Scientist: The target is a bacterial acyltransferase: MKKIFKEVYLLLYYTLVAMVNFLPDSQFGNKIRGSVYKLFIRKAGQNLQISKSVNILNPRNIEIGDNVYIGFGSWINAMGNIKIDDEVIVGPYVCISSGNHTKINGSFRFGEHSKSPVKIGKGCWLAAHVVLLAGSNIPEGSCVAAGGVGRIEEEESSIFGGVPAKKILK

The starting design is a 94-residue minibinder: SEAERMKQYKEDLAEMAKLIAESLDSFSDFLAALAILASDPGNAKKNGAKAAKEFAKLMADLVKIVDHLEDVFDRLDRQGEKDDDGGNVFPNYN

Here is the predicted structure of the unmutated complex.
């Protein structure tokens, strides 16, 4: 019984997302995409802007604040919840996941998933090609420099970067 | 009972079909408003306002579909129904 409603949900979601993906990468187009994604996001604030070619999985587990921008080609999977506070800039080609595969009998293919929430504080900037791993908690006003990859679990605002991502300015 | 679950399932499907049909009607109205806006530039303010009104109606109808699906998922979760994905709508292929 539940499987058919899941397929209908997915069909509706991806059809609407595909339709608005034709809109140009502009403030108006991004706001229209934001409005469509907002239908599926658990809680989203005002003025959500989403660029073209963004893929959001498990939008029901996402909370987004006001004035958030999500850049071109970014991939966000909220299996274990993701909270994006006000005024966050997600740059192009950013990857954010709140879940992981686990290993059973020597294989990750069929293991249970682990979930660790991701939190991105108000006013943060995730630069291009950043990868945030499950359990990341980024304090307000932080920047993650382009290409930074890791689980960032910090309390003080800073600039983080590298692989693995570490504090690079005090 | 199983008979009560099957009755509820059929009602949920029927409501889904109804809401989809209503959204298709709203989408058609919106497209018609866009066509008038594009073909009658001398009345762009009036026709633009009509297009915006029809867009808002379409969005409201889509909200009803999402709300219905959420109600169905919540009901099935309370009944303890499980599937291969552990209750997730999206498969996880990180």
């Amino acid at each position: 019984m539940k499987k058919i409603f899941k397929e209908v949900y997915l069909l509706l979601y991806y059809t609407l997302v595909a339709m608005v993906n034709f809109l140009p990468d502009s403030q108006f187009g991004n706001k229209i995409r934001g409005s469509v994604y907002k239908l599926f996001i658990r809680k989203a604030g005002q003025n959500l802007q989403i660029s073209k070619s963004v893929n959001i999985l498990n939008p029901r587990n996402i909370e987004i604040g006001d004035n958030v921008y999500i850049g071109f080609g970014s991939w966000i999977n909220a299996m274990g919840n993701i909270k994006i506070d006000d005024e966050v800039i997600v740059g192009p080609y950013v990857c954010i996941s709140s879940g992981n595969h686990t290993k059973i009998n020597g294989s990750f293919r069929f293991g249970e998933h682990s979930k660790s929430p991701v939190k991105i504080g108000k006013g943060c900037w995730l630069a291009a090609h950043v990868v945030l791993l499950a359990g990341s908690n980024i304090p307000e006003g932080s920047c993650v420099a382009a290409g930074g990859v890791g689980r960032i679990e910090e309390e003080e605002s800073s600039i983080f970067g590298g692989v693995p991502a570490k504090k690079i300015l005090k | 009972s199983e008979a009560e679950r099957m009755k509820q399932y059929k009602e949920d499907l029927a409501e889904m079909a109804k809401l989809i049909a209503e959204s298709l009607d709203s989408f058609s109205d919106f497209l018609a408003a866009l066509a008038i806006l594009a073909s009658d530039p001398g009345n762009a303010k009036k026709n633009g306002a009509k297009a915006a009104k029809e867009f808002a109606k379409l969005m409201a109808d889509l909200v009803k579909i999402v709300d219905h699906l959420e109600d169905v998922f919540d009901r099935l979760d309370r009944q303890g129904e499980k599937d291969d994905d552990g209750g997730n709508v999206f498969p996880n292929y990180n």

How does it sit on the target?

Colleague: Two binder helices lie against a largely hydrophobic, helical surface. Binder Tyr9, Asp12, Leu13, Leu69, Val72 and Phe73 surround target Phe5, while binder Leu62, Ile65 and Val66 cover target Leu12, Leu16, Leu39 and Phe40. The binder's tail then settles Phe90 among target Tyr9, Leu10, Tyr13 and Tyr14, and reaches toward target Trp75 and Asn77. All the structures and binding outcomes we discuss are computed, not measured.

Scientist: Taking that as the baseline, how does the binder mutation Val66Tyr look for binding?

Colleague: Poor; predicted binding deteriorates. Val66, in the second helix, rests against target Phe40. With tyrosine there, the binder cannot be placed reliably, so the new contacts are unknown. The ring may be too large for a space that suits valine, which stays.

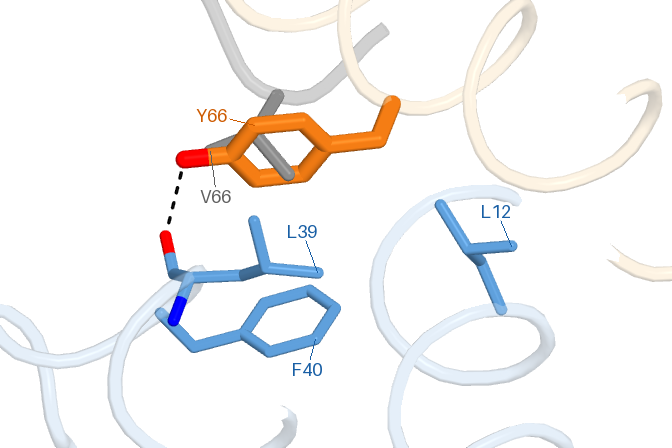
Val66Tyr is shown with the old side chain in gray, the new one in orange, and target Leu12, Leu39 and Phe40 in blue. Only one of the repeated predictions is pictured each time, with dashes for its possible hydrogen bonds; only those that persist from model to model count as bonds in the text.

Scientist: What is the expected effect of Asn88Glu?

Colleague: Essentially none. This tail residue hydrogen-bonds to target Lys6 through its backbone, which either amino acid can do. Glutamate adds a salt bridge to target Lys115, and binder Asn92 and Tyr93 gain hydrogen bonds, while binder Tyr9 loses target Ile4. The extra polar contacts bring no clear advantage, so Asn88 stays.

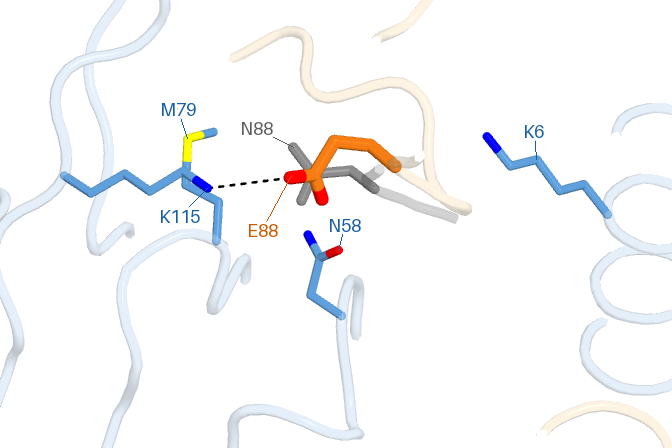
Asn88Glu is shown with target Lys6, Asn58, Met79 and Lys115.

Scientist: Compared with the baseline, does Glu81Asp improve binding?

Colleague: No, predicted binding is on a par. Glu81, in the binder's loop, only grazes target Lys2, and the shorter aspartate makes no lasting contact. Keeping the charge at such a peripheral position probably changes little. The mutation is not kept.

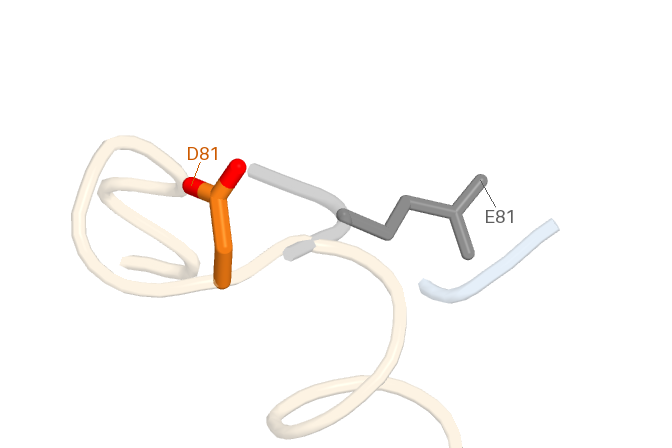
Glu81Asp is shown with the old binder overlaid on the new pose and no target residue close enough to draw.

Scientist: How does Phe55Tyr look?

Colleague: Promising: predicted binding improves. Phe55, in the second helix, has no stable contact with the target. Tyrosine keeps the ring and adds a hydroxyl, forming a hydrogen bond to target Ser35. That bond plausibly explains the gain, even though binder Tyr9 loses touch with target Ile4. This design becomes the baseline.

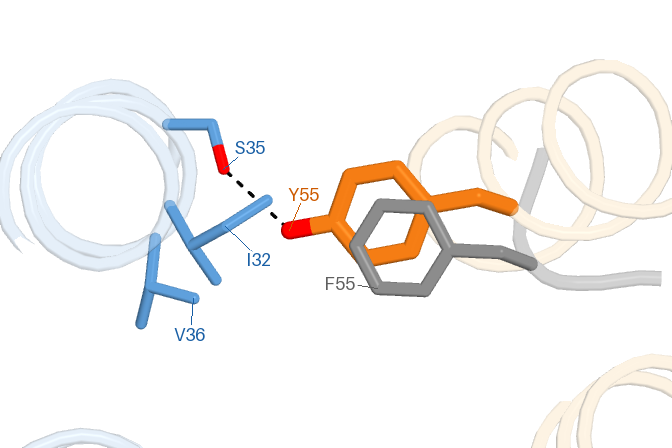
Phe55Tyr is shown with target Ile32, Ser35 and Val36.

Scientist: What should we expect from Asp84Tyr?

Colleague: It is expected to diminish binding. In the baseline, this loop aspartate forms a salt bridge with target Lys3. Tyrosine removes the charge and adds bulk, either of which could hurt, but the resulting pose is too uncertain to tell. We keep Asp84.

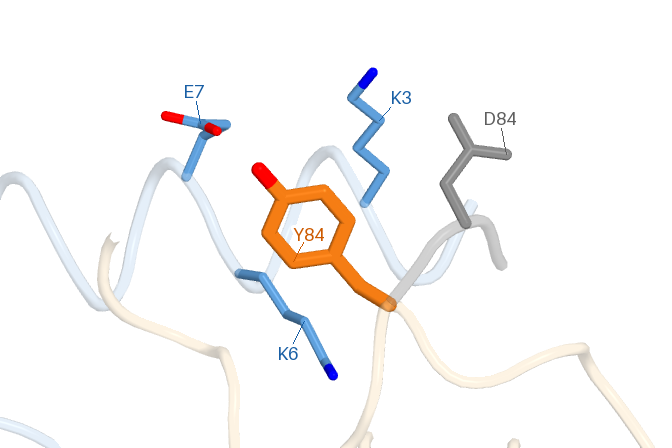
Asp84Tyr is shown near target Lys3, Lys6 and Glu7, with the old binder overlaid on the new pose.

Scientist: Does the Asn94Thr design bind better than the baseline?

Colleague: No, modelled binding is about level. At the binder's tip, Asn94 hydrogen-bonds to target Ser97 and the backbone of target Gly99. Threonine instead leans against target Trp75, and elsewhere binder Tyr55 picks up target Ile32. Packing may compensate for the lost bonds. Asn94 stays.

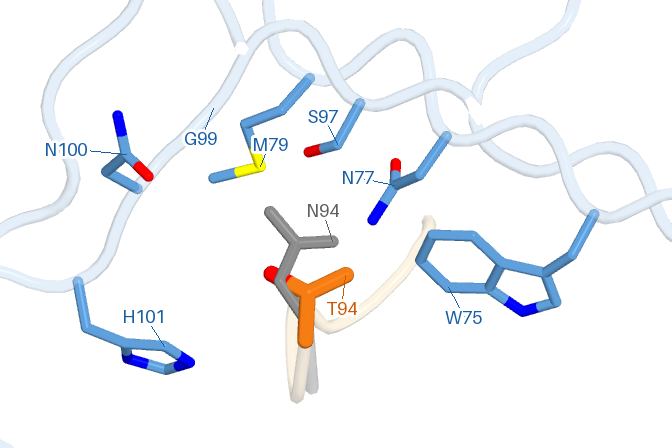
Asn94Thr is shown with target residues including Trp75, Asn77, Ser97 and Gly99.

Scientist: How does Glu81Arg look for binding?

Colleague: Poor; computed binding weakens, so it is dropped. Glutamate brushes target Met1 and Lys2, while arginine finds no steady partner, though binder Tyr55 gains contact with target Ile32. Since aspartate is tolerated here, charge is a likely cause: a positive side chain may be unwelcome near the target's lysine-rich N-terminus.

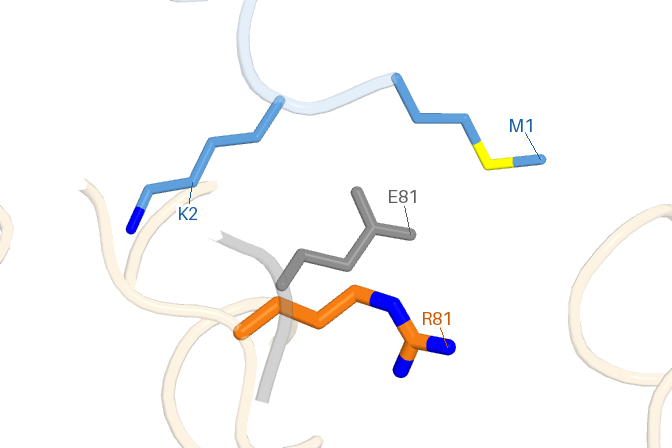
Glu81Arg is shown with target Met1 and Lys2.

Scientist: What is the expected effect of Glu70Asn?

Colleague: It is expected to enhance binding. Glu70, in the second helix, lies against target Arg60 and forms a salt bridge with it. Asparagine keeps the packing but uses a hydrogen bond, and binder Phe73 now also meets that arginine. Perhaps the shorter side chain lets these neighbors fit together well enough to outweigh the lost charge pair. It joins Tyr55 in the baseline.

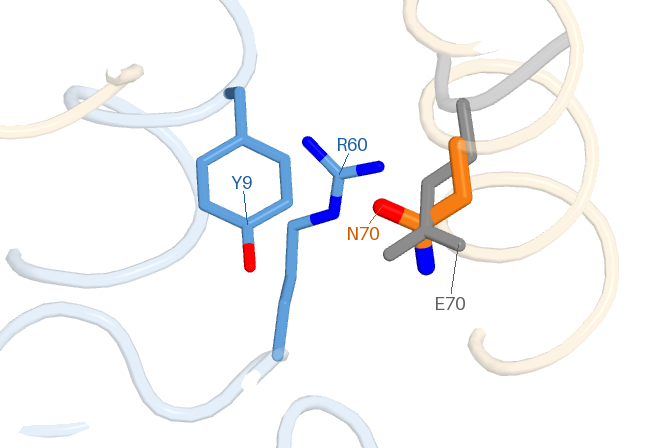
Glu70Asn is shown with target Tyr9 and Arg60.

Scientist: Against that baseline, does Asn92His improve binding?

Colleague: No, predicted binding is comparable. In the tail, Asn92 hydrogen-bonds to target Asn77 and rests on target Met79 and His113. Histidine only skims that methionine. The contacts don't explain why the loss costs so little. Asn92 is retained.

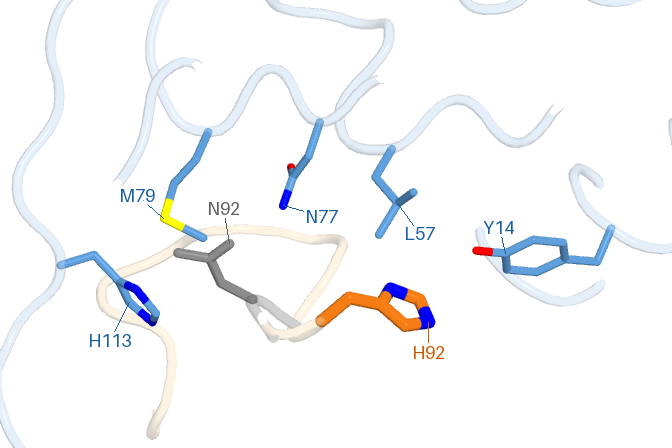
Asn92His is shown with target Tyr14, Leu57, Asn77, Met79 and His113.

Scientist: How does Ile65Leu look?

Colleague: Promising: modelled binding improves. Both side chains reach from the second helix to target Leu12, and elsewhere binder Phe73 loses contact with target Lys2. Leucine branches farther from the backbone and generally suits helices better, which may help, but the contacts alone don't account for the gain. Leu65 enters the baseline.

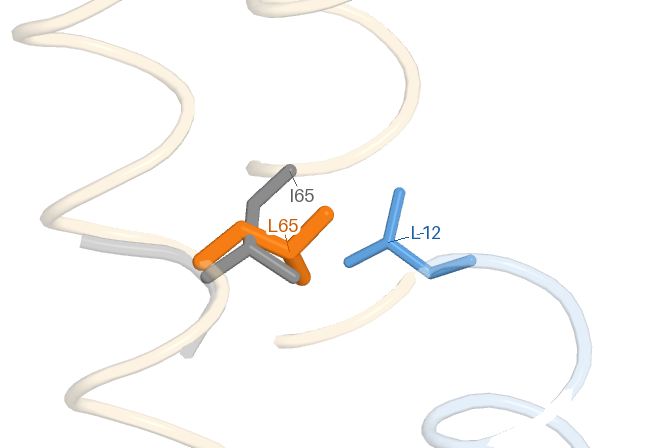
Ile65Leu is shown with target Leu12.

Scientist: What effect should Tyr93Trp have?

Colleague: It is expected to make no real difference. Tyr93, in the tail, lies against target Arg109. The larger tryptophan gives that up for glancing contacts with target Trp75 and Asn77, suggesting that this particular ring–arginine pairing is dispensable. The baseline keeps tyrosine.

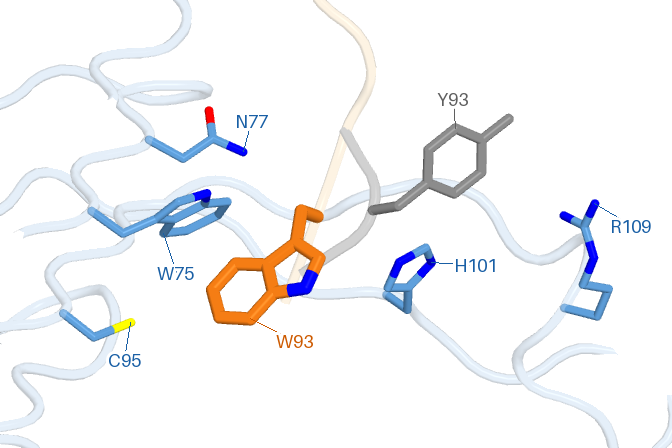
Tyr93Trp is shown with target Trp75, Asn77, Cys95, His101 and Arg109.

Scientist: Does Asp12Val improve on the baseline?

Colleague: No, predicted binding declines sharply. Either residue touches target Phe5 from the first helix. With valine, however, binder Leu69 loses that ring and binder Gly87 loses its backbone hydrogen bond to target Lys2, while binder Val89 gains contact with target Lys6. Valine branches close to the backbone and may disturb the helix or the packing around the ring, despite being more hydrophobic. Asp12 stays.

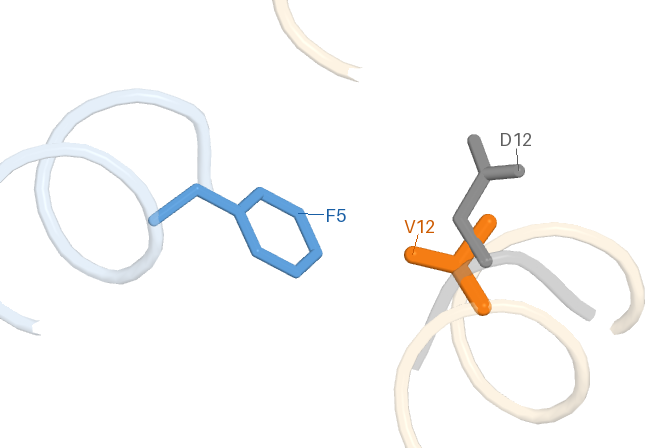
Asp12Val is shown with target Phe5.

Scientist: How does Asp77Gln look for binding?

Colleague: Unremarkable, with predicted binding unchanged. Asp77, in the second helix, forms a salt bridge with target Lys2. Glutamine makes no persistent contact, and binder Gly87 also loses its bond to that lysine. These interactions may be worth little because water competes for them. The baseline stands.

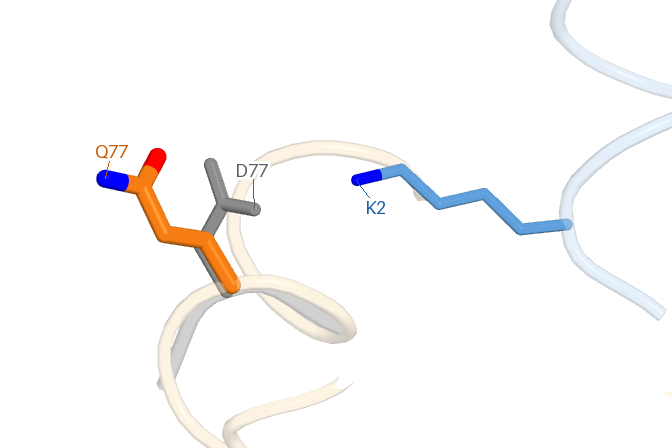
Asp77Gln is shown with target Lys2.

Scientist: What is the expected effect of Asn94Gln?

Colleague: No appreciable change is expected. In the current baseline, Asn94 touches target Trp75 and hydrogen-bonds to target Asn77, Ser97 and the Gly99 backbone. Glutamine preserves all of that and adds a backbone hydrogen bond to target His101. With threonine also tolerated, the tip seems permissive. We keep asparagine.

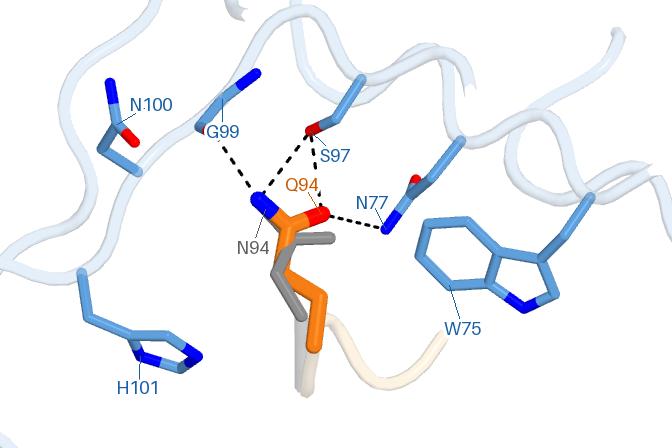
Asn94Gln is shown with target Trp75, Asn77, Ser97, Gly99, Asn100 and His101.

Scientist: Does the Leu76Asp design bind better than the baseline?

Colleague: No, computed binding is on a par. Leu76, in the second helix, rests against target Lys2. Aspartate keeps that contact and adds a salt bridge, but binder Asp77 and Gly87 lose their bonds to the same lysine. It appears simply to change partners, and Leu76 stays.

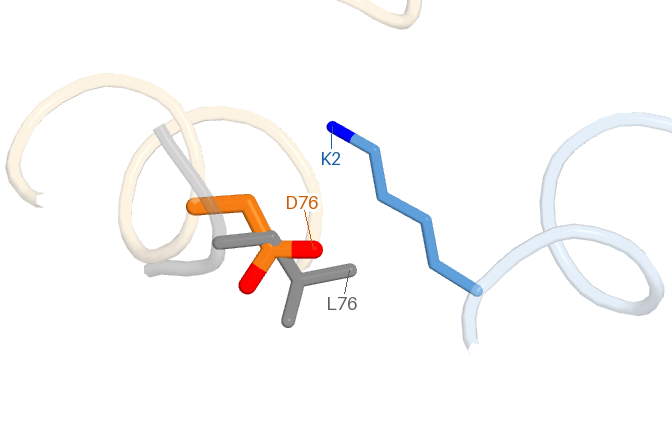
Leu76Asp is shown with target Lys2.

Scientist: How does Asp83Ala look?

Colleague: Unremarkable; modelled binding holds level. The loop's Asp83 forms a salt bridge with target Lys6, whereas alanine just brushes target Lys2. Binder Asn88 also loses its backbone bond to target Lys6. Other acidic residues in the loop may cushion the loss. Alanine is not carried forward.

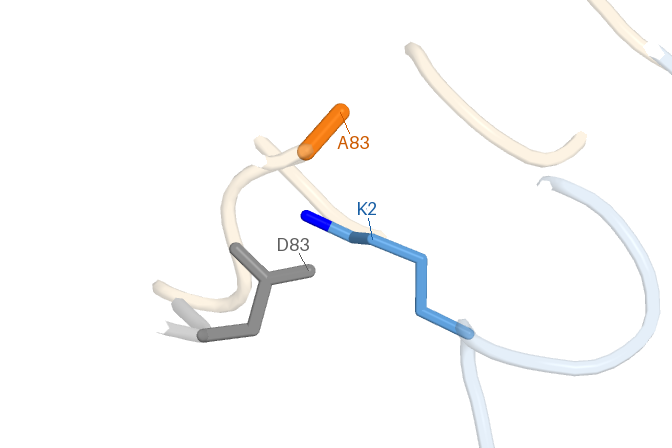
Asp83Ala is shown near target Lys2, with the old binder overlaid on the new pose.

Scientist: What should we expect from Met6Glu?

Colleague: Binding is expected to stay about the same. Met6, early in the first helix, lies against target Met1, which glutamate hardly reaches. Binder Gly87 also loses its bond to target Lys2. Packing against the very end of the target chain probably contributes little. The binder keeps Met6.

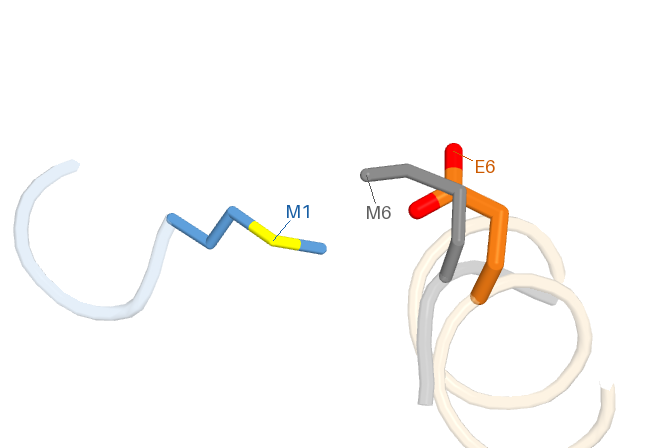
Met6Glu is shown with target Met1.

Scientist: Compared with the baseline, does Tyr9Phe improve binding?

Colleague: No, predicted binding is much the same. From the binder's first helix, either ring contacts target Met1, Ile4 and Phe5, so the hydroxyl seems unnecessary here. The baseline is unchanged.

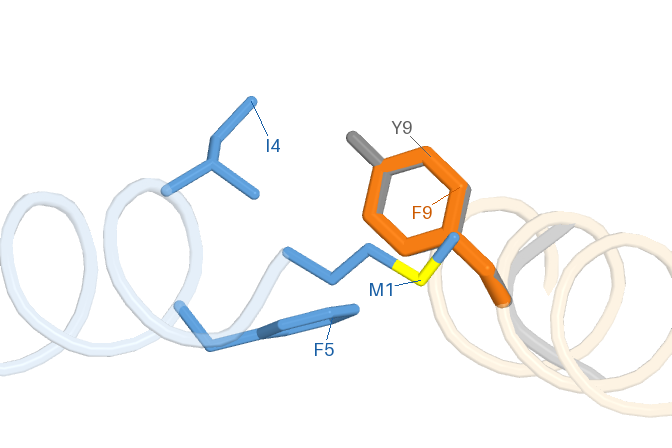
Tyr9Phe is shown with target Met1, Ile4 and Phe5.

Scientist: Which design is best overall?

Colleague: Phe55Tyr/Ile65Leu/Glu70Asn. It is predicted to bind far better than the start, with a confidently modelled interface. Its sequence is: SEAERMKQYKEDLAEMAKLIAESLDSFSDFLAALAILASDPGNAKKNGAKAAKEYAKLMADLVKLVDHLNDVFDRLDRQGEKDDDGGNVFPNYN

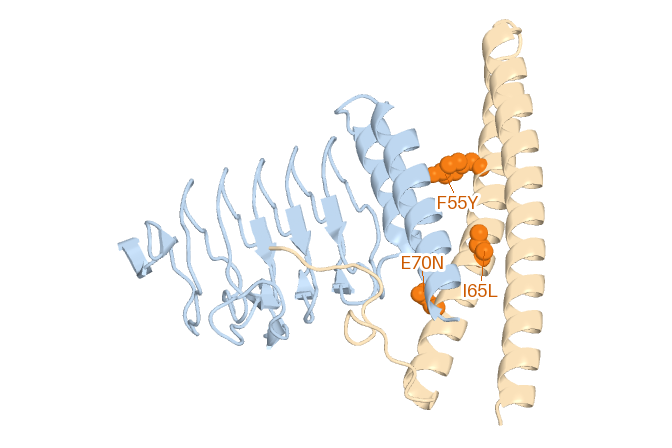
The whole final complex is shown with the target in pale blue, the binder in pale orange, and side chains that differ from the start as orange spheres.

Scientist: So what does this target want from a binder?

Colleague: The predictions favor a closely fitted hydrophobic face. Binder Tyr9, Leu13, Met16, Leu69, Val72 and Phe73 gather around target Phe5, binder Leu62 and Val66 cover target Leu39 and Phe40, and binder Phe90 nestles among the target's tyrosines. Most of those roles are inferred from the structure alone. Along the second helix, the comparisons favor tyrosine at 55 to reach target Ser35, leucine at 65 against target Leu12, and asparagine at 70 beside target Arg60.

They also favor keeping acidic residues at binder positions 81 and 84, near the target's N-terminal lysines, although the salt bridges from binder Asp77 and Asp83 each appear dispensable. Extra polar contacts toward the binder's tip offer little predicted benefit. The changes to avoid are a bulky ring at 66 or 84, a positive charge at 81 and, above all, valine in place of binder Asp12, beside target Phe5.